Interface edits in a nanobody against a bacterial carbonic anhydrase

The target was a bacterial carbonic anhydrase: MEFVTSIHCIDGRIQEKINKYLKEKYNAKYIDSITEPGPCYALADQNDEDIVRSILRKVDISINKHGSKVIAISGHYDCAGNPVSKEAQEEHIKDSLKFLKSEYKDKDVEIIGFYINDDWEVEEELTL

The starting nanobody (VHH), numbered sequentially rather than by an antibody scheme, was: QVQLQESGGGLVQPGGSLRLSCAASGFTVRTSPLSWVRQAPGEGREWVSGILPGDGVKDYADSVKGRFTIARDNVKNTLYLLMDSLKSDDTAVYYCAKPRFPWALSQPELFSSWGQGTQVTVSS

The predicted pose of the binder on its target:
């Protein structure tokens, strides 16, 4: 793959870990990074239309202009933008997956979600 | 669309108790931050209490700590404020409100949805 799309937090501690994981998983050259503080809450909640629209505009560019076939969404330990328990973050990630799968149901893209734990490692992918 | 509806306000004597309810629709209380804010006559809005999703971490203004308890019922999709040891200074309209973000739990200027309020009056 040339490009993979990743929606994740602005937190500098996770950027290299996410990029390495996705590049290895998909044999990708590039990761299109779409950042927002705690984006899983915004996508799960759906009530901040401006934030949701901003994320989707960037995803659309990654898919339609760069040809990405993968959308990844993640949350992480010690997130200032979403300072809730791991269990609540996992629910937000799952709700974000549901939203993204519905939004892109007519596109030929894989959509995955994961959590980065207190060892700064990607855990097993979350499923609906 | 998010809707919040408070109830349970009323007239009570000093030292008394009340339980406020806030029925929520258009979102799930289990996965959302929620707060209570009050406004006394001629005063600005004062944040009272908030609850975070998940483990339900609860926070309170110093003026109500030890007297008020915030809680939620995920089955009824309802937020509560149990008020004990009420004082005349607690007289206000009490609002249920939804913070825009979990990190903004105690920052009313960043709340995205508000109920219509319920009047609590504490009179001697």

The structures, and every verdict on whether an edit strengthened, weakened or maintained binding, came from computation rather than measurement.

Round 1 combined P53N and G54L in CDR2, and predicted affinity was far lower than for the starting design. The binder's Pro53 had rested against the target's Val84 and Ala88, while its neighbour Gly54 had only grazed target Ser85 and Ala88. The variant could not be placed reliably on the target, so its new contacts were unknown. Replacing a rigid proline and a flexible glycine together could easily have reshaped the loop, but neither edit could be blamed alone. The starting design remained the current lead.

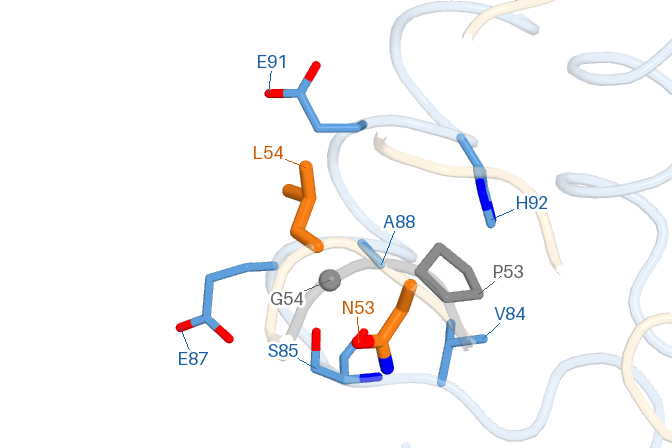
P53N and G54L near target Val84, Ser85 and Ala88, with old side chains in gray, new ones in orange and target residues in blue. Dashes in these pictures mark polar contacts in a single prediction; some don't hold up in repeat predictions, and the text doesn't count them.

Round 2 tried P53F by itself, and computed binding went down sharply. Proline's compact ring had met the small nonpolar side chains of the target's Val84 and Ala88, whereas phenylalanine gave no dependable binding pose. Being hydrophobic was evidently not enough here. The aromatic ring may have been too large, or CDR2 may have relied on the backbone restraint that proline provides.

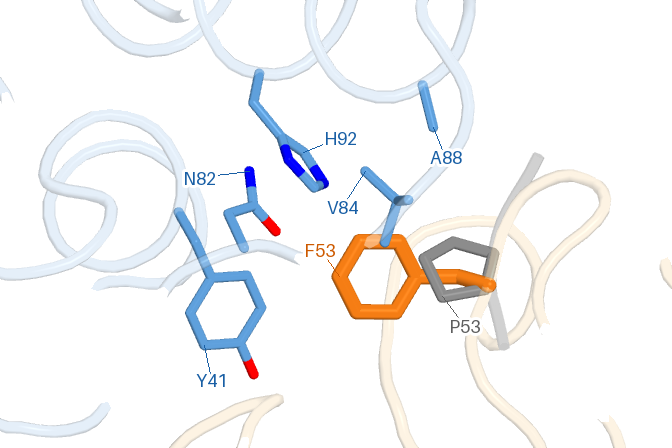
P53F shown with target Val84, Ala88 and His92.

In round 3, the CDR3 pair P99D and R100K badly underperformed the current lead in silico. The binder's Pro99 had made only glancing contact with target Tyr41, and its Arg100 had formed a salt bridge with target Asp48. No trustworthy pose emerged for the variant. Lysine kept the positive charge, though with less reach and different hydrogen-bonding geometry, while aspartate brought a negative charge into a loop facing acidic target residues. Either edit could have contributed.

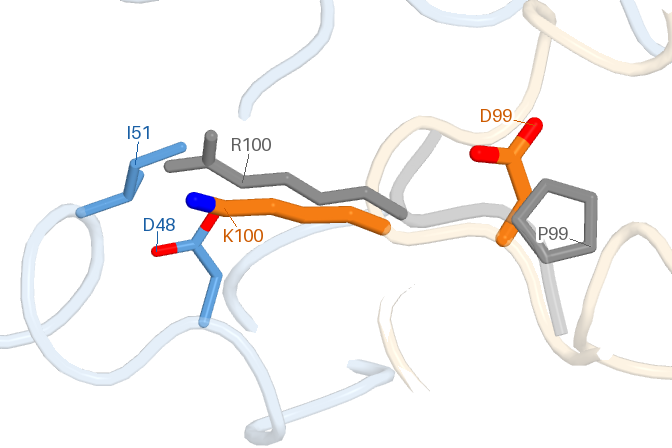
P99D and R100K, with the variant laid onto the earlier design's pose, beside target Asp48 and Ile51.

Round 4 made the single edit P99Y, which was expected to reduce affinity greatly. The binder's Pro99 had scarcely reached target Tyr41, and the tyrosine variant's position on the target was uncertain. So slight a contact did not explain so large a loss. A plausible inference was that the proline worked indirectly, holding CDR3 in a shape that presented the neighbouring residues to the target.

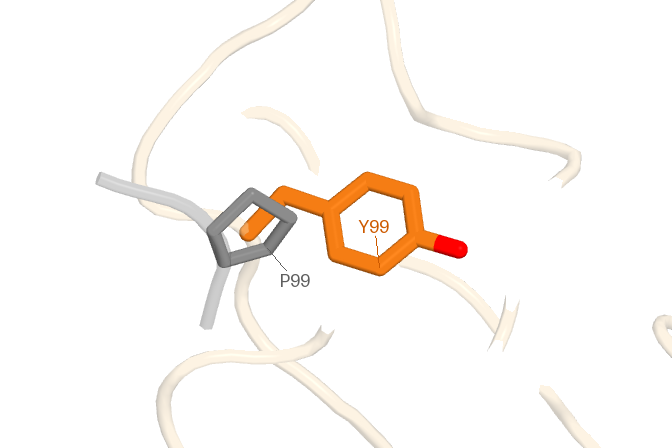
P99Y in the binder's CDR3, with no target residue close enough to be drawn.

Round 5 paired S32A in CDR1 with P99A in CDR3, and predicted affinity fell steeply. The binder's Ser32 had lightly brushed target Tyr41 and Asp45, and the double alanine variant had no reliable pose to compare. Alanine was unlikely to cause crowding, so the loss of proline's rigidity or of serine's hydroxyl was the more natural explanation. The pairing left open which mattered more.

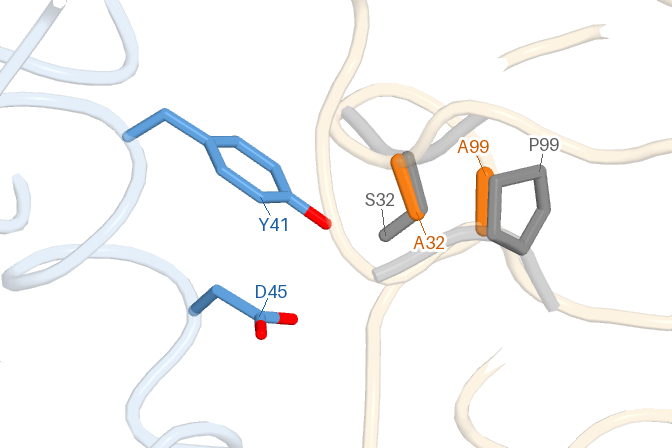
S32A and P99A shown with target Tyr41 and Asp45.

With P99F in round 6, computed binding dropped far below that of the current lead. Again the faint contact between binder Pro99 and target Tyr41 gave way to a complex that could not be modelled with confidence. Phenylalanine is tyrosine without the hydroxyl, so that group was probably not the trouble in round 4. Both edits removed the proline and put a bulky ring in its place.

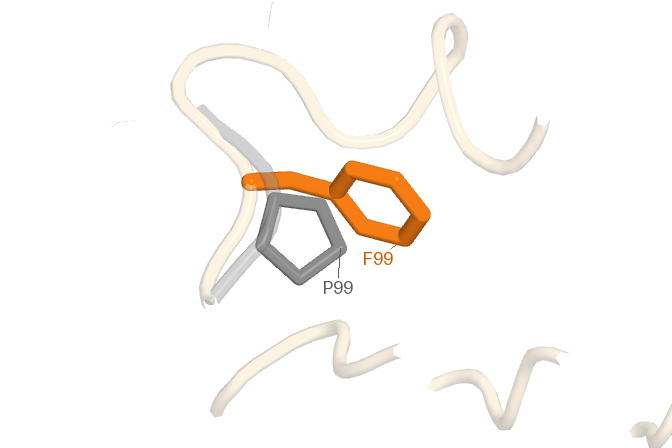
P99F in CDR3, where no target residue lies near enough to appear.

Round 7 introduced S32R in CDR1 and L52T in CDR2, giving much lower predicted affinity. Both original residues had been marginal contacts, Ser32 with the target's Tyr41 and Asp45, and Leu52 with the target's Pro83. An arginine near Asp45 might look like a ready-made salt bridge, but no credible pose supported one. It may have lacked room, or the smaller, more polar threonine may have supported CDR2 less well.

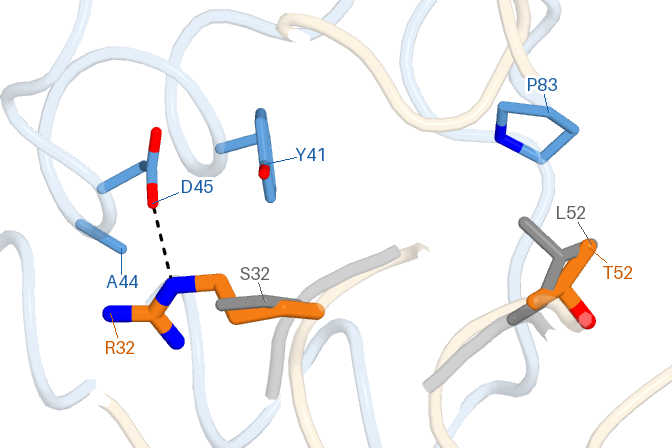
S32R and L52T shown with target Tyr41, Asp45 and Pro83.

Round 8 tested P102A in CDR3, and the variant underperformed by a wide margin in silico. The binder's Pro102 had nestled among the target's Tyr41, Pro83 and Val84, a largely nonpolar cluster well suited to its ring. With alanine there was no convincing bound arrangement. A lone methyl group probably filled too little of this space, and the loop may also have become looser.

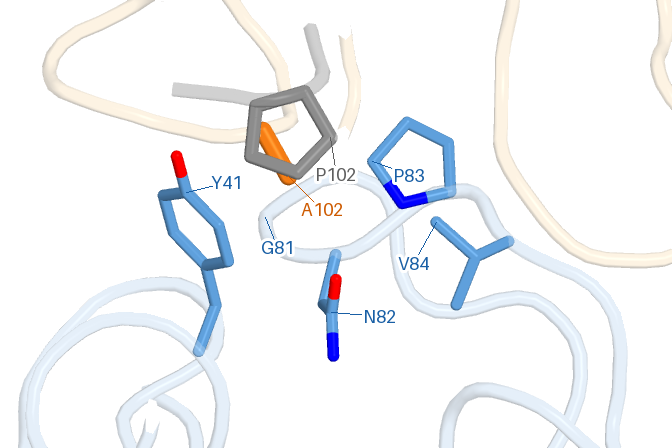
P102A among target Tyr41, Asn82, Pro83 and Val84.

Round 9 brought R100A and P102L together, and computed binding went down heavily. Alanine could not reproduce the salt bridge from binder Arg100 to target Asp48, and leucine may have been too long for the space proline had occupied against target Tyr41, Pro83 and Val84. With two edits and an unresolved pose, these explanations could not be separated.

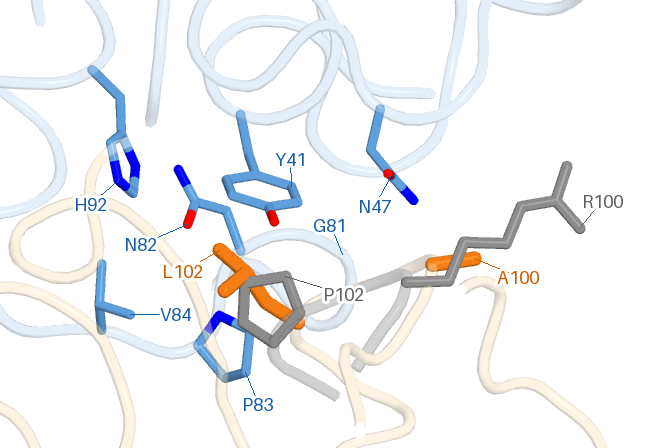
R100A and P102L shown with target Tyr41, Asn47, Pro83 and Val84.

In round 10, P99V with R100K was expected to reduce affinity severely. The edits affected the same contacts as in round 3, the light touch on target Tyr41 and the salt bridge to target Asp48, and again left the binding mode unclear. Since valine is neutral, an added negative charge was not needed for such a loss. The result fitted a structural role for binder Pro99, although R100K was never tested alone. The starting design was still the current lead.

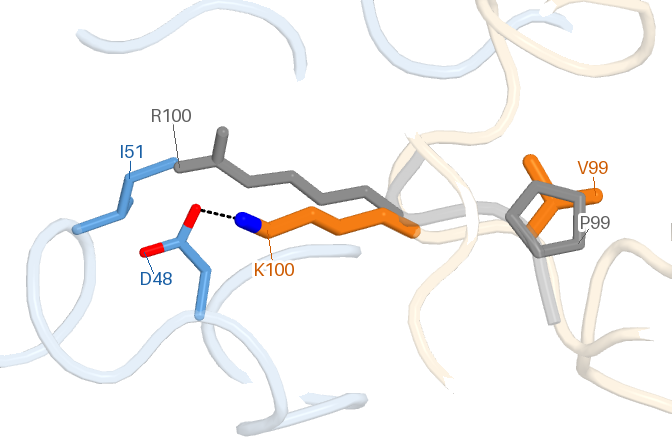
P99V and R100K shown with target Asp48 and Ile51.

Round 11 made the edit P102T, and predicted affinity was higher. Threonine kept proline's contacts with the target's Tyr41 and Val84, gave up the one with Pro83, and added a hydrogen bond to target Asn82. Nearby, the binder's Arg100 also settled against target Asp48. Threonine carries both a methyl and a hydroxyl on a short, branched side chain, which probably let it fill the nonpolar space while satisfying a polar partner. This variant became the current lead.

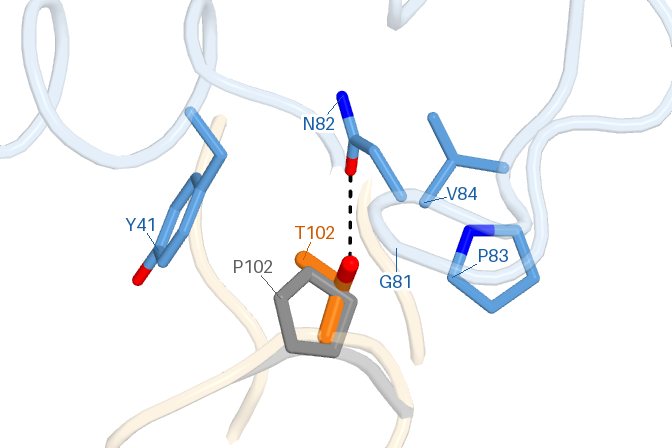
P102T among target Tyr41, Asn82, Pro83 and Val84.

Round 12 added T31L in CDR1 and F101R in CDR3, and computed binding went up. The binder's Leu31 did what threonine had done, lying against target Glu91 and keeping a backbone hydrogen bond with target His92. At binder position 101, phenylalanine had leaned on target Ile51, whereas arginine formed salt bridges with the target's Glu36 and Asp48 and hydrogen bonds to the backbone of its Pro37 and Gly38. Elsewhere, binder Arg100 lost its salt bridge to Asp48, and binder Pro53 lost contact with target Ala88.

Arginine's positively charged tip suits a site lined with carboxylates and backbone carbonyls. That offered a plausible reason for the gain, but neither edit was tried separately, so the credit belonged to the pair. Both were carried forward with P102T in the current lead.

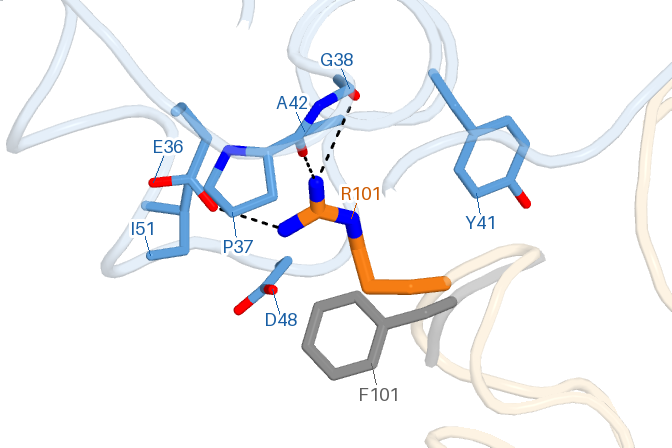
F101R shown with target Glu36, Pro37, Gly38, Asp48 and Ile51.

Round 13 tried T102W, which fell far short of the current lead in silico. The binder's Thr102 had fitted against target Tyr41 and Val84 while hydrogen bonding to Asn82, and the tryptophan variant found no well-defined pose. The largest side chain was probably too much for a space that had accommodated proline and threonine.

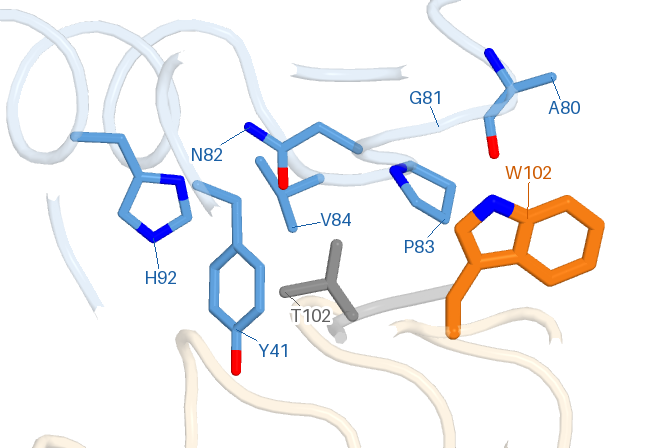
T102W shown with target Tyr41, Asn82, Val84 and His92.

Round 14 made the edit L31K, and predicted affinity was essentially unchanged. Lysine exchanged leucine's contact with target Glu91 and the backbone hydrogen bond with target His92 for a salt bridge to target Asp95. The binder's Ser32 also gained a hydrogen bond to target Tyr41. The gains and losses apparently cancelled, perhaps partly because charged groups must shed water to pair up. The current lead kept Leu31.

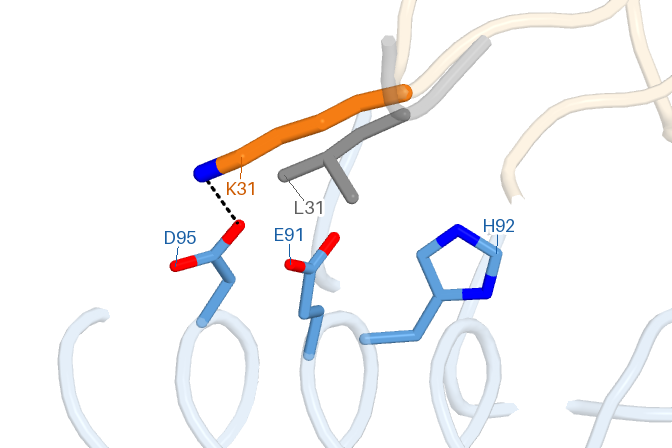
L31K beside target Glu91, His92 and Asp95.

Round 15 combined R101Y and T102A, and computed binding plunged. Tyrosine could not replace the charge pairing of binder Arg101 with target Glu36 and Asp48, and alanine lacked the hydroxyl and branching of Thr102, which had engaged target Tyr41, Asn82 and Val84. The variant's placement was too uncertain to show new contacts. Alanine at 102 had already fared poorly in round 8, so this result said little about tyrosine by itself.

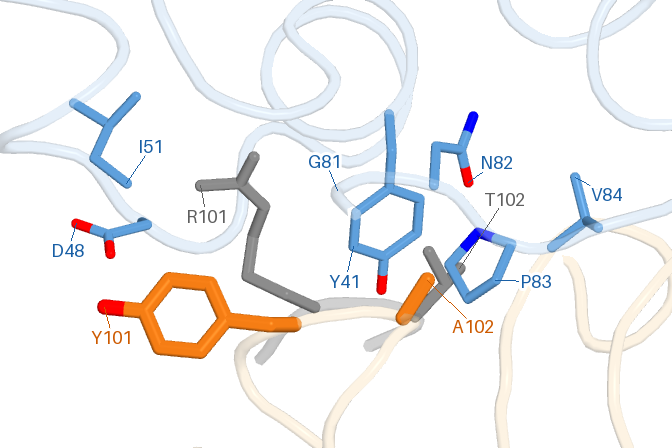
R101Y and T102A shown with target Tyr41, Asp48, Asn82 and Val84.

In round 16, T102S gave far lower predicted affinity. Serine sat against target Pro83, but threonine's contacts with target Tyr41 and Val84 were gone, as was the hydrogen bond to Asn82. A new contact between binder Arg101 and target Tyr41 did not compensate. Serine differs from threonine only by a methyl group, which suggested that the methyl both supplied packing and helped orient the hydroxyl. Thr102 stayed.

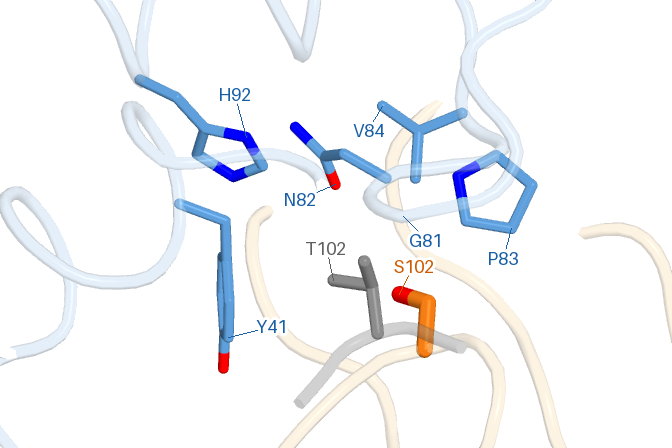
T102S among target Tyr41, Asn82, Pro83 and Val84.

Round 17 paired P33F in CDR1 with D55L in CDR2, and the variant strongly underperformed the current lead in silico. The binder's Pro33 had rested on target Tyr41. Phenylalanine kept that contact, added a backbone hydrogen bond with the same residue, and reached target Pro83 and Val84. Binder Leu55 lay against target Ser85, which aspartate had only skimmed. The binder's Pro53 also picked up target His92, and its Lys98 gained packing and a backbone hydrogen bond with target Asn47.

Against these gains, hydrogen bonds were lost from binder Lys98 to target Tyr41, from binder Arg101 to the backbone of target Gly38, and from binder Thr102 to target Asn82. One reading was that the new ring intruded on the patch used by CDR3 and displaced its polar contacts, though D55L could also have contributed. Neither edit was kept.

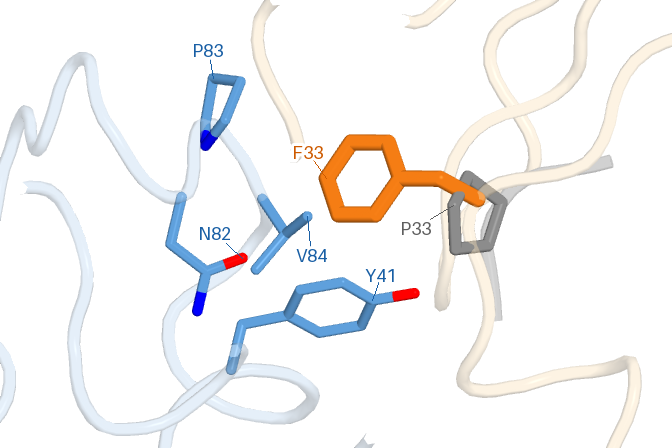
P33F shown with target Tyr41, Asn82, Pro83 and Val84.

The best design overall came from round 12 and carried T31L, F101R and P102T: QVQLQESGGGLVQPGGSLRLSCAASGFTVRLSPLSWVRQAPGEGREWVSGILPGDGVKDYADSVKGRFTIARDNVKNTLYLLMDSLKSDDTAVYYCAKPRRTWALSQPELFSSWGQGTQVTVSS

Its predicted affinity was far higher than that of the starting nanobody, and its interface was modelled with moderate confidence.

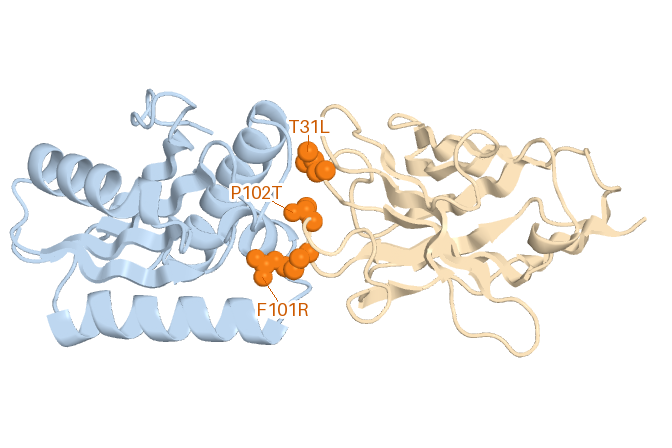
The whole final complex, with the target in pale blue, the binder in pale orange and the side chains that differ from the start as orange spheres.

Against this target, the predictions favored an interface carried mainly by CDR3. Binder position 102 did best with threonine, compact and branched enough to meet target Tyr41 and Val84 while hydrogen bonding to Asn82. At binder position 101, the favored design had an arginine reaching the acidic site formed by target Glu36 and Asp48 and the backbone of Pro37 and Gly38. Around these, binder Lys98 engaged target Tyr41 and Asp45, binder Arg100 lay against target Asp48, and binder Trp103 covered target Gly81 and Pro83. The other loops contributed small rigid residues, Pro33 on the target's Tyr41 and Pro53 on its Val84, while binder position 31 accepted leucine or lysine about equally.

The predictions argued against alanine, serine or tryptophan at binder position 102, and against replacing Pro53 or Pro99, even though Pro99 hardly met the target. They also gave reason for caution with extra hydrophobic bulk in CDR1 and CDR2 when it came at the expense of CDR3's hydrogen bonds. What they favored was keeping those prolines, matching the target's acidic site with positive charge, and fitting the space beside its Tyr41 and Val84 closely without overfilling it.